Interviewer: The target is a polyketide cyclase from an unclassified Mycobacterium: MVEPVVVEHSRSMSVGVEDAFHGTLMMDVPAVFHRWYGPFPPIRQVLNEPNKWGTVGQTRTLKMAGGGSTLEELTKVDAPHCFAYHVGNIKGPLSLAASGIDGEFEFTPADTGTKTTWRWTVYPRSALTRPAVAMLGKAWHGWARQALDELSERLVH

The starting antibody Fv, with heavy (HC) and light (LC) chains each numbered sequentially, is: VH: QVQLVQSGGEVKKPGASVKVSCKASGYLSENDVISWVRQAPGQGLEWMGWIIVLNGNTKYAQKVQGRVSMTIDTHTSTANMELRSLRSDDTAVYYCAKGHLILHRGKYYSTADVWGQGTTVTVSS VL: DVVMTQSPLSLPVTLGQPASISCRSSQSLFHGQLGSLLSWFQQRPGQSPRRLIYKVSKRYSGVPDRFSGSGSGTDFTLKISRVEAEDVGVYYCMQSLYLPLTFGGGTKVEIK

A model of the two together, with the target as the first chain:
């Protein structure tokens, strides 16, 4: 009923698609998301992550600064092309505005490496909360750039 | 590039059973789904069912329910489909197709990304 | 079961000219989070089906850009902008939103 907010950011990575895919899927999440960006808190912990993360249906819990948390569930794993996940059980201020998020990473070969695209589809709780979700979406682009820059550094080291 | 290689064609009598194998060139991932699709001579494509590699769960089309079994041997990366109590209208080319598993709110979905070469099964007196 | 109806059944085309194939489903194929789960396949004479397009309009790697898909809800179209000799064969649509998975009856493309 309520139209979702879709945002994405792309970045070139200096590694091949296999390394980009696996390095992104298996990233050290707190290390990549260690900084604030506006309303977006650092991710402090990953809890309940299976030993071999990468199978559809697996879940993990992300804990953020400020006490928020989310549950991530893998929904698609098509190595080395893409993986997708659902963000639910949102606790914290975002839970008032959004009921869930679908995330996706896509990896496209490029002349000098890989084009990594990160996309969020954010589901507002209602038409009343959609404007707030849209504003967060505008800020999301800077947060995504910050995260993908950090990830890029970590993929080559 | 994953390839699916199927077993050779077979001629069977009514009432017999046939087992068609489908071997992946690499390993089958837990994120894979193997569908079986058949094509009678001069006809279109008919989905027979699938098996989910992750948990071995199957779903069969109603027309073949009770006569079909689908299995996966993960050690050999081979999917098998057995069709029992064969009838003349089971004469067809049988295809395996590999897709990736998609999960949404407890329901599974699949694509059909890679197809085997087909196995001709002829049922005649 | 979702019925998939293709038209035309036979499509003779002149080399280099466009071709358009229609597919209609008996139920909407739209999923709010997954998109519309409609795929297209090509089967050349004597060969197994080959993937072309998924989610209505997304081309698989290695599929020429002369192939394009469009549509929504229950009405979908596959277009070949300039038919080449290698495009001869039967084209099938498939829905993957509901079980059983169901295919259209096929459209035979041939050079006249």
């Amino acid at each position: 009923m309520v139209e979702p907010v879709v945002v994405e950011h792309s970045r070139s990575m200096s590694v091949g698609v296999e390394d980009a895919f696996h390095g992104t899927l298996m990233m050290d999440v707190p290390a990549v998301f260690h900084r604030w960006y506006g309303p977006f808190p650092p991710i402090r912990q990953v809890l309940n992550e299976p030993n071999k993360w990468g199978t559809v249906g697996q879940t993990r819990t992300l804990k953020m600064a400020g006490g928020g948390s989310t549950l991530e569930e893998l929904t698609k794993v098509d190595a080395p092309h893409c993986f997708a996940y659902h963000v639910g059980n949102i606790k914290g201020p975002l839970s008032l505005a959004a009921s869930g998020i679908d995330g996706e990473f896509e990896f496209t070969p490029a002349d000098t490496g890989t084009k990594t695209t990160w996309r969020w589809t954010v589901y507002p709780r209602s038409a009343l909360t959609r404007p707030a979700v849209a504003m967060l979406g505008k800020a999301w682009h800077g947060w995504a750039r910050q995260a993908l820059d950090e990830l890029s550094e970590r993929l080559v080291h | 590039q994953v390839q699916l290689v199927q077993s050779g064609g077979e001629v069977k009598k009514p009432g017999a059973s046939v087992k068609v194998s489908c071997k992946a060139s690499g390993y089958l991932s837990e994120n894979d789904v193997i569908s079986w699709v058949r094509q009678a001579p001069g006809q279109g494509l008919e989905w027979m069912g699938w098996i989910i590699v992750l948990n071995g769960n199957t779903k069969y089309a109603q027309k073949v329910q009770g006569r079909v079994s689908m299995t996966i041997d993960t050690h050999t990366s081979t999917a098998n489909m057995e069709l029992r109590s064969l009838r003349s209208d089971d004469t067809a080319v049988y295809y395996c197709a590999k897709g990736h598993l998609i999960l949404h709110r407890g329901k599974y979905y699949s694509t059909a990304d890679v197809w085997g070469q087909g196995t001709t099964v002829t049922v005649s007196s | 079961d979702v019925v998939m109806t293709q038209s035309p059944l036979s499509l003779p085309v002149t080399l280099g000219q466009p071709a358009s194939i229609s597919c209609r489903s008996s139920q909407s194929l739209f999923h709010g989070q997954l998109g519309s789960l409609l795929s297209w396949f090509q089967q050349r004479p004597g060969q197994s089906p080959r993937r072309l397009i998924y989610k209505v309009s997304k081309r698989y790697s290695g599929v020429p850009d002369r192939f394009s898909g469009s549509g929504s809800g229950t009405d979908f179209t596959l277009k070949i902008s300039r038919v080449e000799a290698e495009d001869v064969g039967v084209y099938y649509c498939m829905q993957s939103l509901y079980l059983p998975l169901t295919f259209g009856g096929g459209t035979k493309v041939e050079i006249k």

Designer: Every structure here, and every gain, loss or tie, is a computational estimate rather than a measurement.

Interviewer: The first trial pairs HC p.Asn31Ser with HC p.Leu103Pro. Asn31, in CDR-H1, hydrogen-bonds to the backbone of target Gly54 and Val56 and contacts Thr55, Val56 and Val77. Leu103, in CDR-H3, rests against target Val56 and Glu73 and shares a backbone hydrogen bond with Thr75. Does predicted binding survive intact?

Designer: No, it weakens sharply, and no reliable pose emerges. Serine may be too short, and proline cannot donate a backbone hydrogen bond. The starting design remains the current lead.

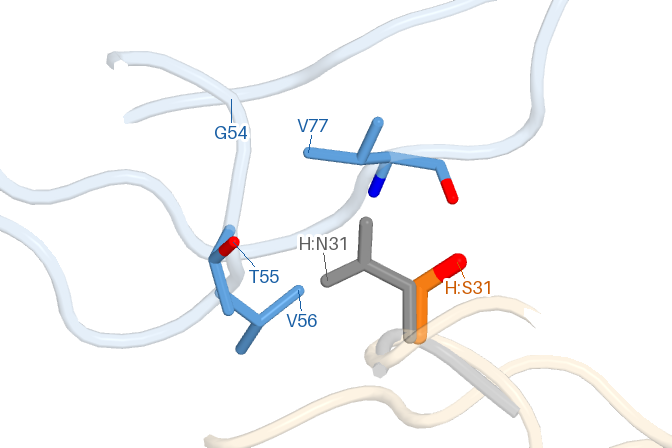
HC p.Asn31Ser overlaid on the earlier pose near target Gly54, Thr55, Val56 and Val77, with the old side chain gray, the new orange and the target blue. Here and below, any dashes link polar atoms that lie close in one sampled model; the text follows the consensus of the predictions, so the two can differ.

Interviewer: HC Thr111 has no steady target contact, while LC Gln33, in CDR-L1, leans on target Tyr123. How does HC p.Thr111Ser with LC p.Gln33Arg stack up against the current lead in predicted binding?

Designer: Ahead of it, so both substitutions carry forward. Ser111 makes no lasting contact either, but Arg33 forms a salt bridge with target Asp102, the likelier source of the gain.

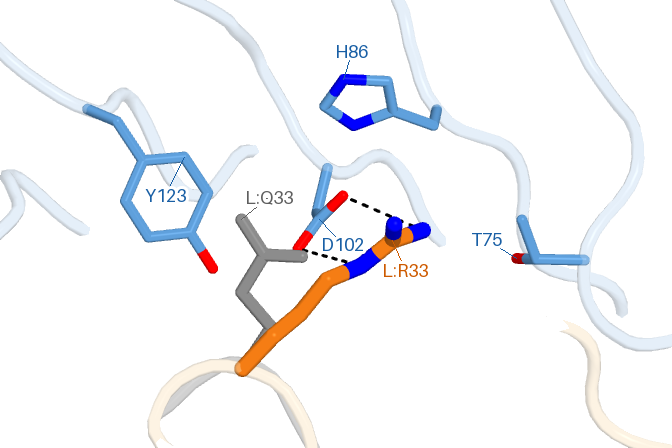
LC p.Gln33Arg with target Thr75, His86, Asp102 and Tyr123.

Interviewer: HC His100 sits against target Lys76 and Asp78; HC Asp113 and LC Gly32 lack steady contacts. Would adopting HC p.His100Asp, HC p.Asp113Ala and LC p.Gly32Pro improve our predicted hit?

Designer: No, a setback. Asp100 forms a salt bridge with target Lys76 but brings negative charge near Asp78, possibly offsetting it. Ala113 makes no steady contact, Pro32 grazes target Met1 and Tyr123, and HC Glu30 stops resting on target Thr55.

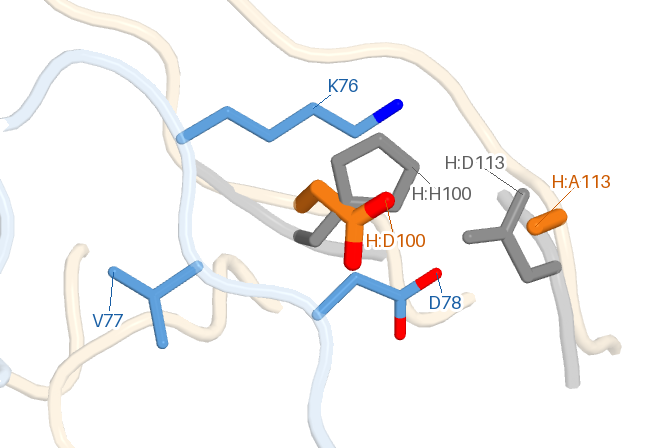
HC p.His100Asp and p.Asp113Ala with target Lys76, Val77 and Asp78.

Interviewer: In the current lead, HC Glu30 both rests on and hydrogen-bonds to target Thr55. Is predicted binding better after HC p.Glu30Pro plus HC p.His100Asp, again beside target Lys76 and Asp78?

Designer: No, it's much worse. Pro30 only brushes Thr55, and Asp100 faces Asp78 without the compensating salt bridge. Repulsion is plausible, though neither substitution is isolated.

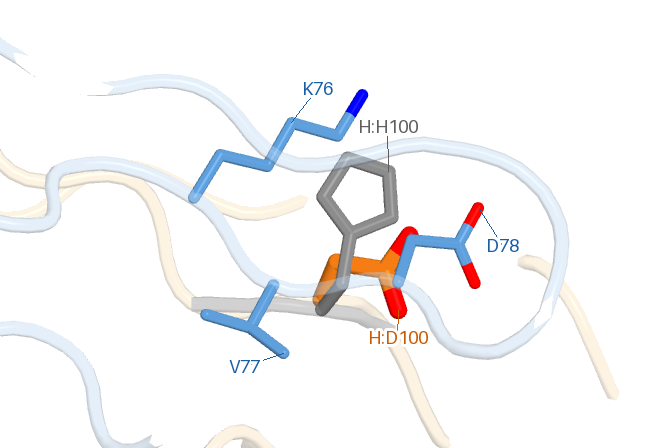
HC p.His100Asp with target Lys76, Val77 and Asp78.

Interviewer: HC Glu30 and Asn31 hold the target's Gly54–Val56 loop, and HC Leu101 contacts its Val56. Tell me what HC p.Glu30Asn, p.Asn31Tyr and p.Leu101Thr do to predicted affinity.

Designer: They lower it greatly, leaving no dependable pose. Tyrosine may not reproduce asparagine's backbone bonds, and threonine offers Val56 less hydrophobic surface.

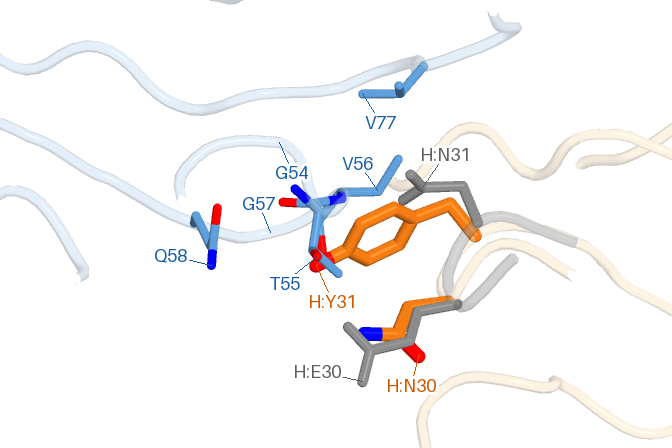
HC p.Asn31Tyr and p.Glu30Asn overlaid on the earlier pose near target Gly54 through Gln58 and Val77.

Interviewer: HC Ser111 has no steady partner, and LC Arg33 pairs with target Asp102. Does modelled binding survive HC p.Ser111Glu with LC p.Arg33Asn?

Designer: Yes, essentially intact, though the current lead stays. Glu111 finds no partner, and Asn33 trades the salt bridge for a hydrogen bond to target Tyr123. HC His100 gains a hydrogen bond to target Asp78 but loses its packing against Lys76. The salt bridge looks replaceable.

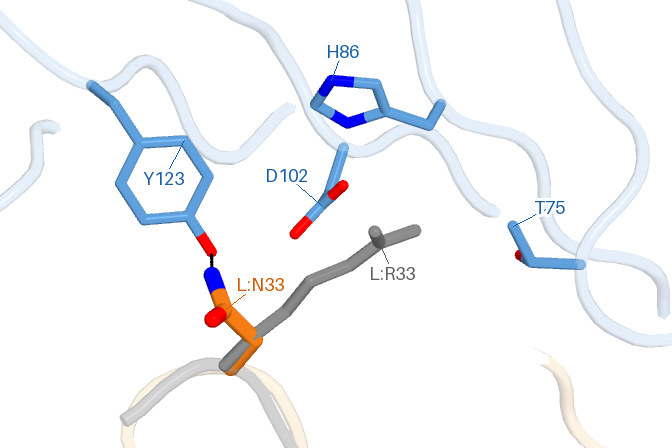
LC p.Arg33Asn with target Thr75, His86, Asp102 and Tyr123.

Interviewer: HC His100 and Ile102 both lie against target Lys76, with His100 also meeting Asp78. How does HC p.His100Glu with p.Ile102Leu compare with the current lead in predicted binding?

Designer: Far behind it, with no trustworthy pose. Glutamate could repel Asp78, and leucine's different branching may fit Lys76 less well.

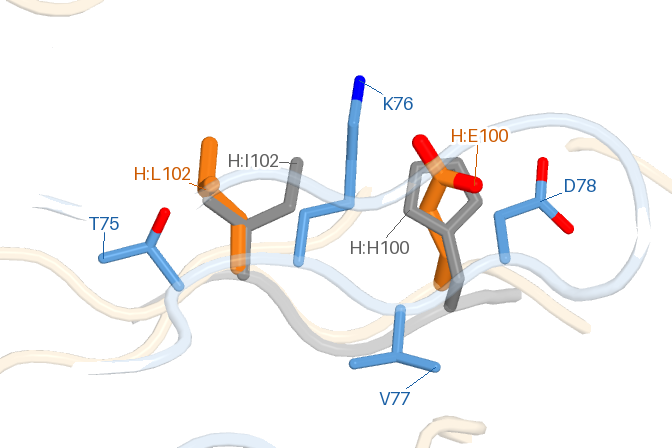
HC p.His100Glu and p.Ile102Leu with target Thr75, Lys76, Val77 and Asp78.

Interviewer: HC Leu101 contacts target Val56, and LC Arg33 bridges to target Asp102. Would switching to HC p.Leu101Tyr with LC p.Arg33Phe improve the predicted hit?

Designer: No, a large setback, and the complex cannot be placed reliably. Since the salt bridge seems replaceable, I suspect ring bulk at one or both positions.

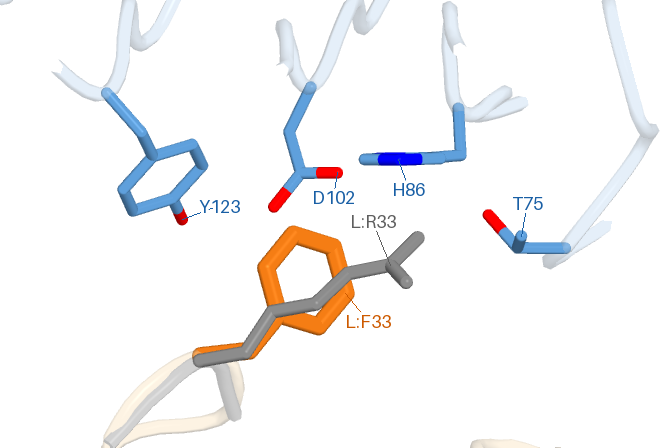
LC p.Arg33Phe overlaid on the earlier pose near target Thr75, His86, Asp102 and Tyr123.

Interviewer: HC Asn31 grips the target's loop backbone, HC Leu103 bonds to its Thr75, and LC Arg33 pairs with its Asp102. Is computed binding better after HC p.Asn31Phe, HC p.Leu103Val and LC p.Arg33Asn, or not?

Designer: Not. It's far worse, without a credible pose. Asn33 was tolerated earlier, which points toward the HC substitutions: phenylalanine lacks a hydrogen-bonding side chain, and valine has less reach than leucine.

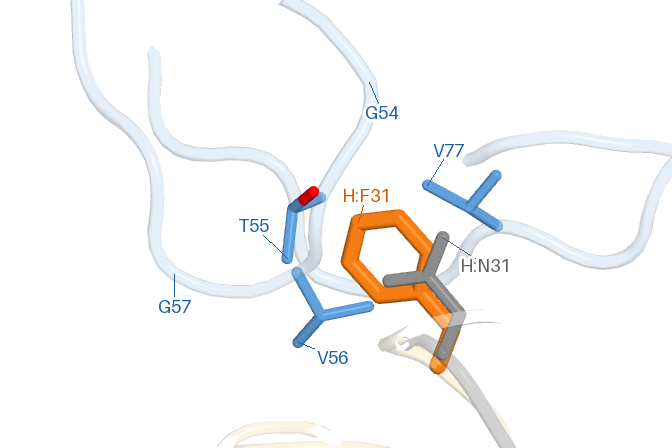
HC p.Asn31Phe overlaid on the earlier pose near target Gly54 through Gly57 and Val77.

Interviewer: HC Leu54, in CDR-H2, touches target Thr55, and HC Ile102 lies along target Lys76. What do HC p.Leu54Ile and p.Ile102Leu do to expected affinity?

Designer: They lower it. Ile54 keeps its contact, but Leu102 merely skims target Thr75 and Lys76, and LC Arg33 loses its salt bridge. Shape seems to matter at HC 102, even between isomers.

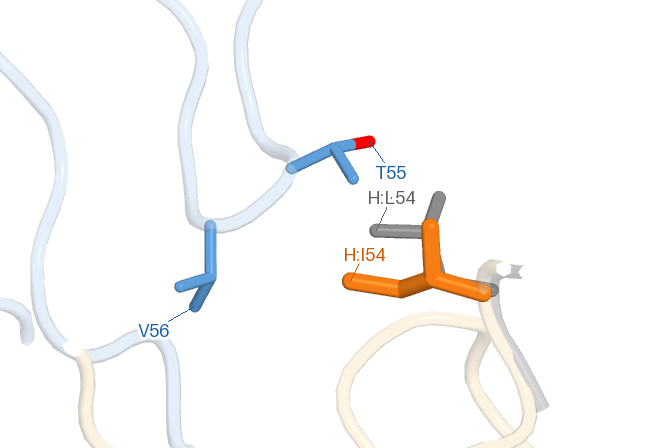
HC p.Leu54Ile with target Thr55 and Val56.

Interviewer: HC Asn31 bonds to the backbone of target Gly54 and Val56, while HC His100 meets target Lys76 and Asp78. Does predicted binding survive HC p.Asn31Asp with p.His100Lys?

Designer: No, it falls steeply, and the pose becomes uncertain. Aspartate keeps asparagine's shape but loses its hydrogen-bond donor, while lysine could repel Lys76. Between opposite target charges, HC 100 may suit neither sign.

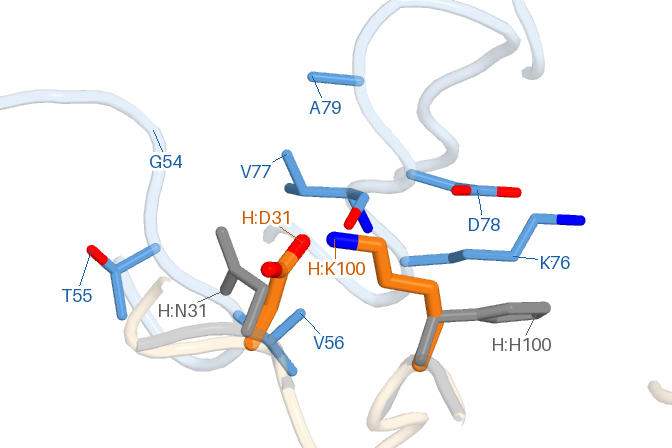
HC p.Asn31Asp and p.His100Lys overlaid on the earlier pose near target Gly54 through Val56 and Lys76 through Ala79.

Interviewer: HC Asn31, Leu101 and Leu103 all touch target Val56. How does the HC p.Asn31Phe, p.Leu101Ser and p.Leu103His variant stack up against the current lead in modelled binding?

Designer: Far behind, with no convincing pose. Losing the asparagine's bonds while making both leucines polar probably dismantles the grip around Val56.

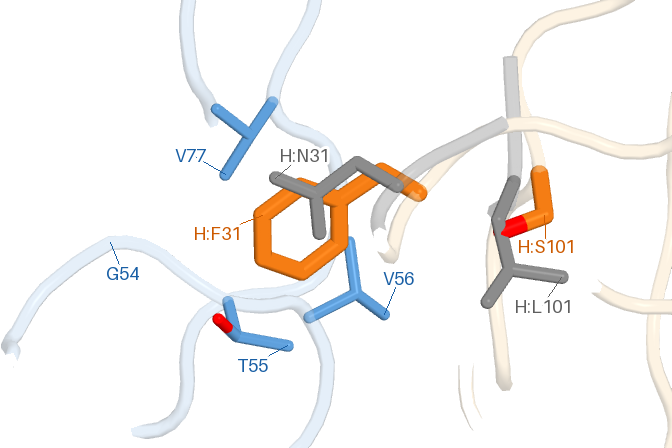
HC p.Asn31Phe and p.Leu101Ser overlaid on the earlier pose near target Gly54, Thr55, Val56 and Val77.

Interviewer: HC Glu30 hydrogen-bonds to target Thr55, and LC Arg33 pairs with target Asp102. Would taking HC p.Glu30Pro with LC p.Arg33Gly improve our predicted hit?

Designer: Yes, an improvement, and this becomes the current lead. Pro30 only brushes Thr55, and Gly33 grazes target Asp102 and Tyr123, so contacts don't explain the gain. Loop shape might. With Pro30 accepted here, HC Asp100 looks the likelier culprit in their earlier pairing.

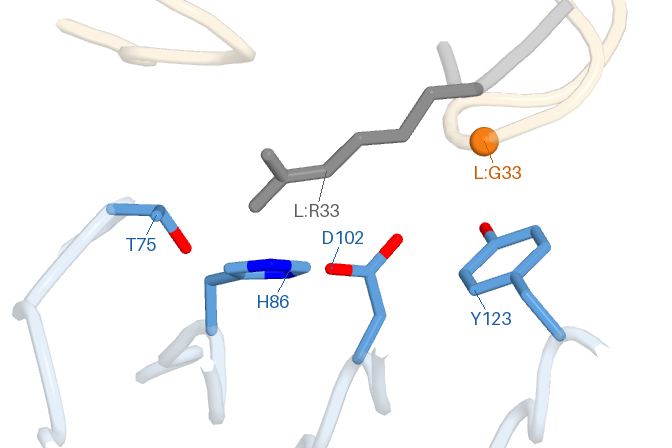
LC p.Arg33Gly with target Thr75, His86, Asp102 and Tyr123.

Interviewer: LC Gly32 now grazes target Tyr123, while LC Leu38 and Ser96 have no steady contacts. Is predicted binding better after LC p.Gly32Ile, p.Leu38Phe and p.Ser96Ala?

Designer: Better, yes, and all are kept. Ile32 settles against target Met1 and Pro4, plausibly adding hydrophobic contact. Phe38 and Ala96 make no lasting contact but could help indirectly. HC Pro30 now rests on target Thr55, while HC His100 and Arg105 gain hydrogen bonds to target Asp78 and His86, respectively.

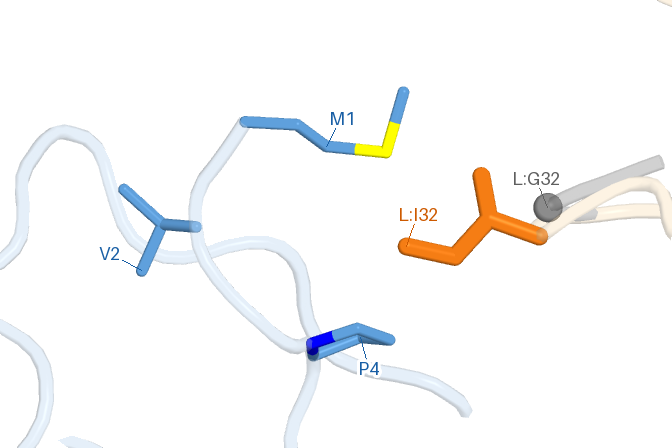
LC p.Gly32Ile with target Met1, Val2 and Pro4.

Interviewer: Which design is best overall?

Designer: That last one, predicted to bind far better than the start. It carries HC p.Glu30Pro and p.Thr111Ser, with LC p.Gly32Ile, p.Gln33Gly, p.Leu38Phe and p.Ser96Ala: VH: QVQLVQSGGEVKKPGASVKVSCKASGYLSPNDVISWVRQAPGQGLEWMGWIIVLNGNTKYAQKVQGRVSMTIDTHTSTANMELRSLRSDDTAVYYCAKGHLILHRGKYYSSADVWGQGTTVTVSS VL: DVVMTQSPLSLPVTLGQPASISCRSSQSLFHIGLGSLFSWFQQRPGQSPRRLIYKVSKRYSGVPDRFSGSGSGTDFTLKISRVEAEDVGVYYCMQALYLPLTFGGGTKVEIK

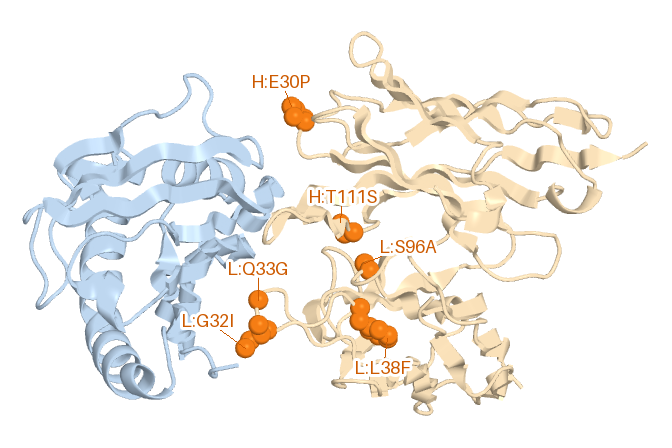
The final complex, with the target pale blue, the binder pale orange and side chains that differ from the start as orange spheres.

Interviewer: What does this target want from a binder?

Designer: The predictions favor keeping the HC core: Asn31 bonding to the target's Gly54–Val56 loop, His100 beside target Lys76 and Asp78, and aliphatic Leu101, Ile102 and Leu103 against target Val56, Lys76 and Glu73, with Leu103's backbone bond to Thr75 preserved.

Around that core, they favor proline at HC 30 alongside glycine at LC 33, and a hydrophobic LC 32 facing target Met1 and Pro4. In the final model, HC Arg105 supplies the salt bridge to target Asp102, and LC Lys58 pairs with target Glu106.

They disfavor acids or lysine at HC 100, replacing HC Asn31, and altering the size, branching or polarity of HC 101–103. Those substitutions always came with others, so each individual warning remains an inference.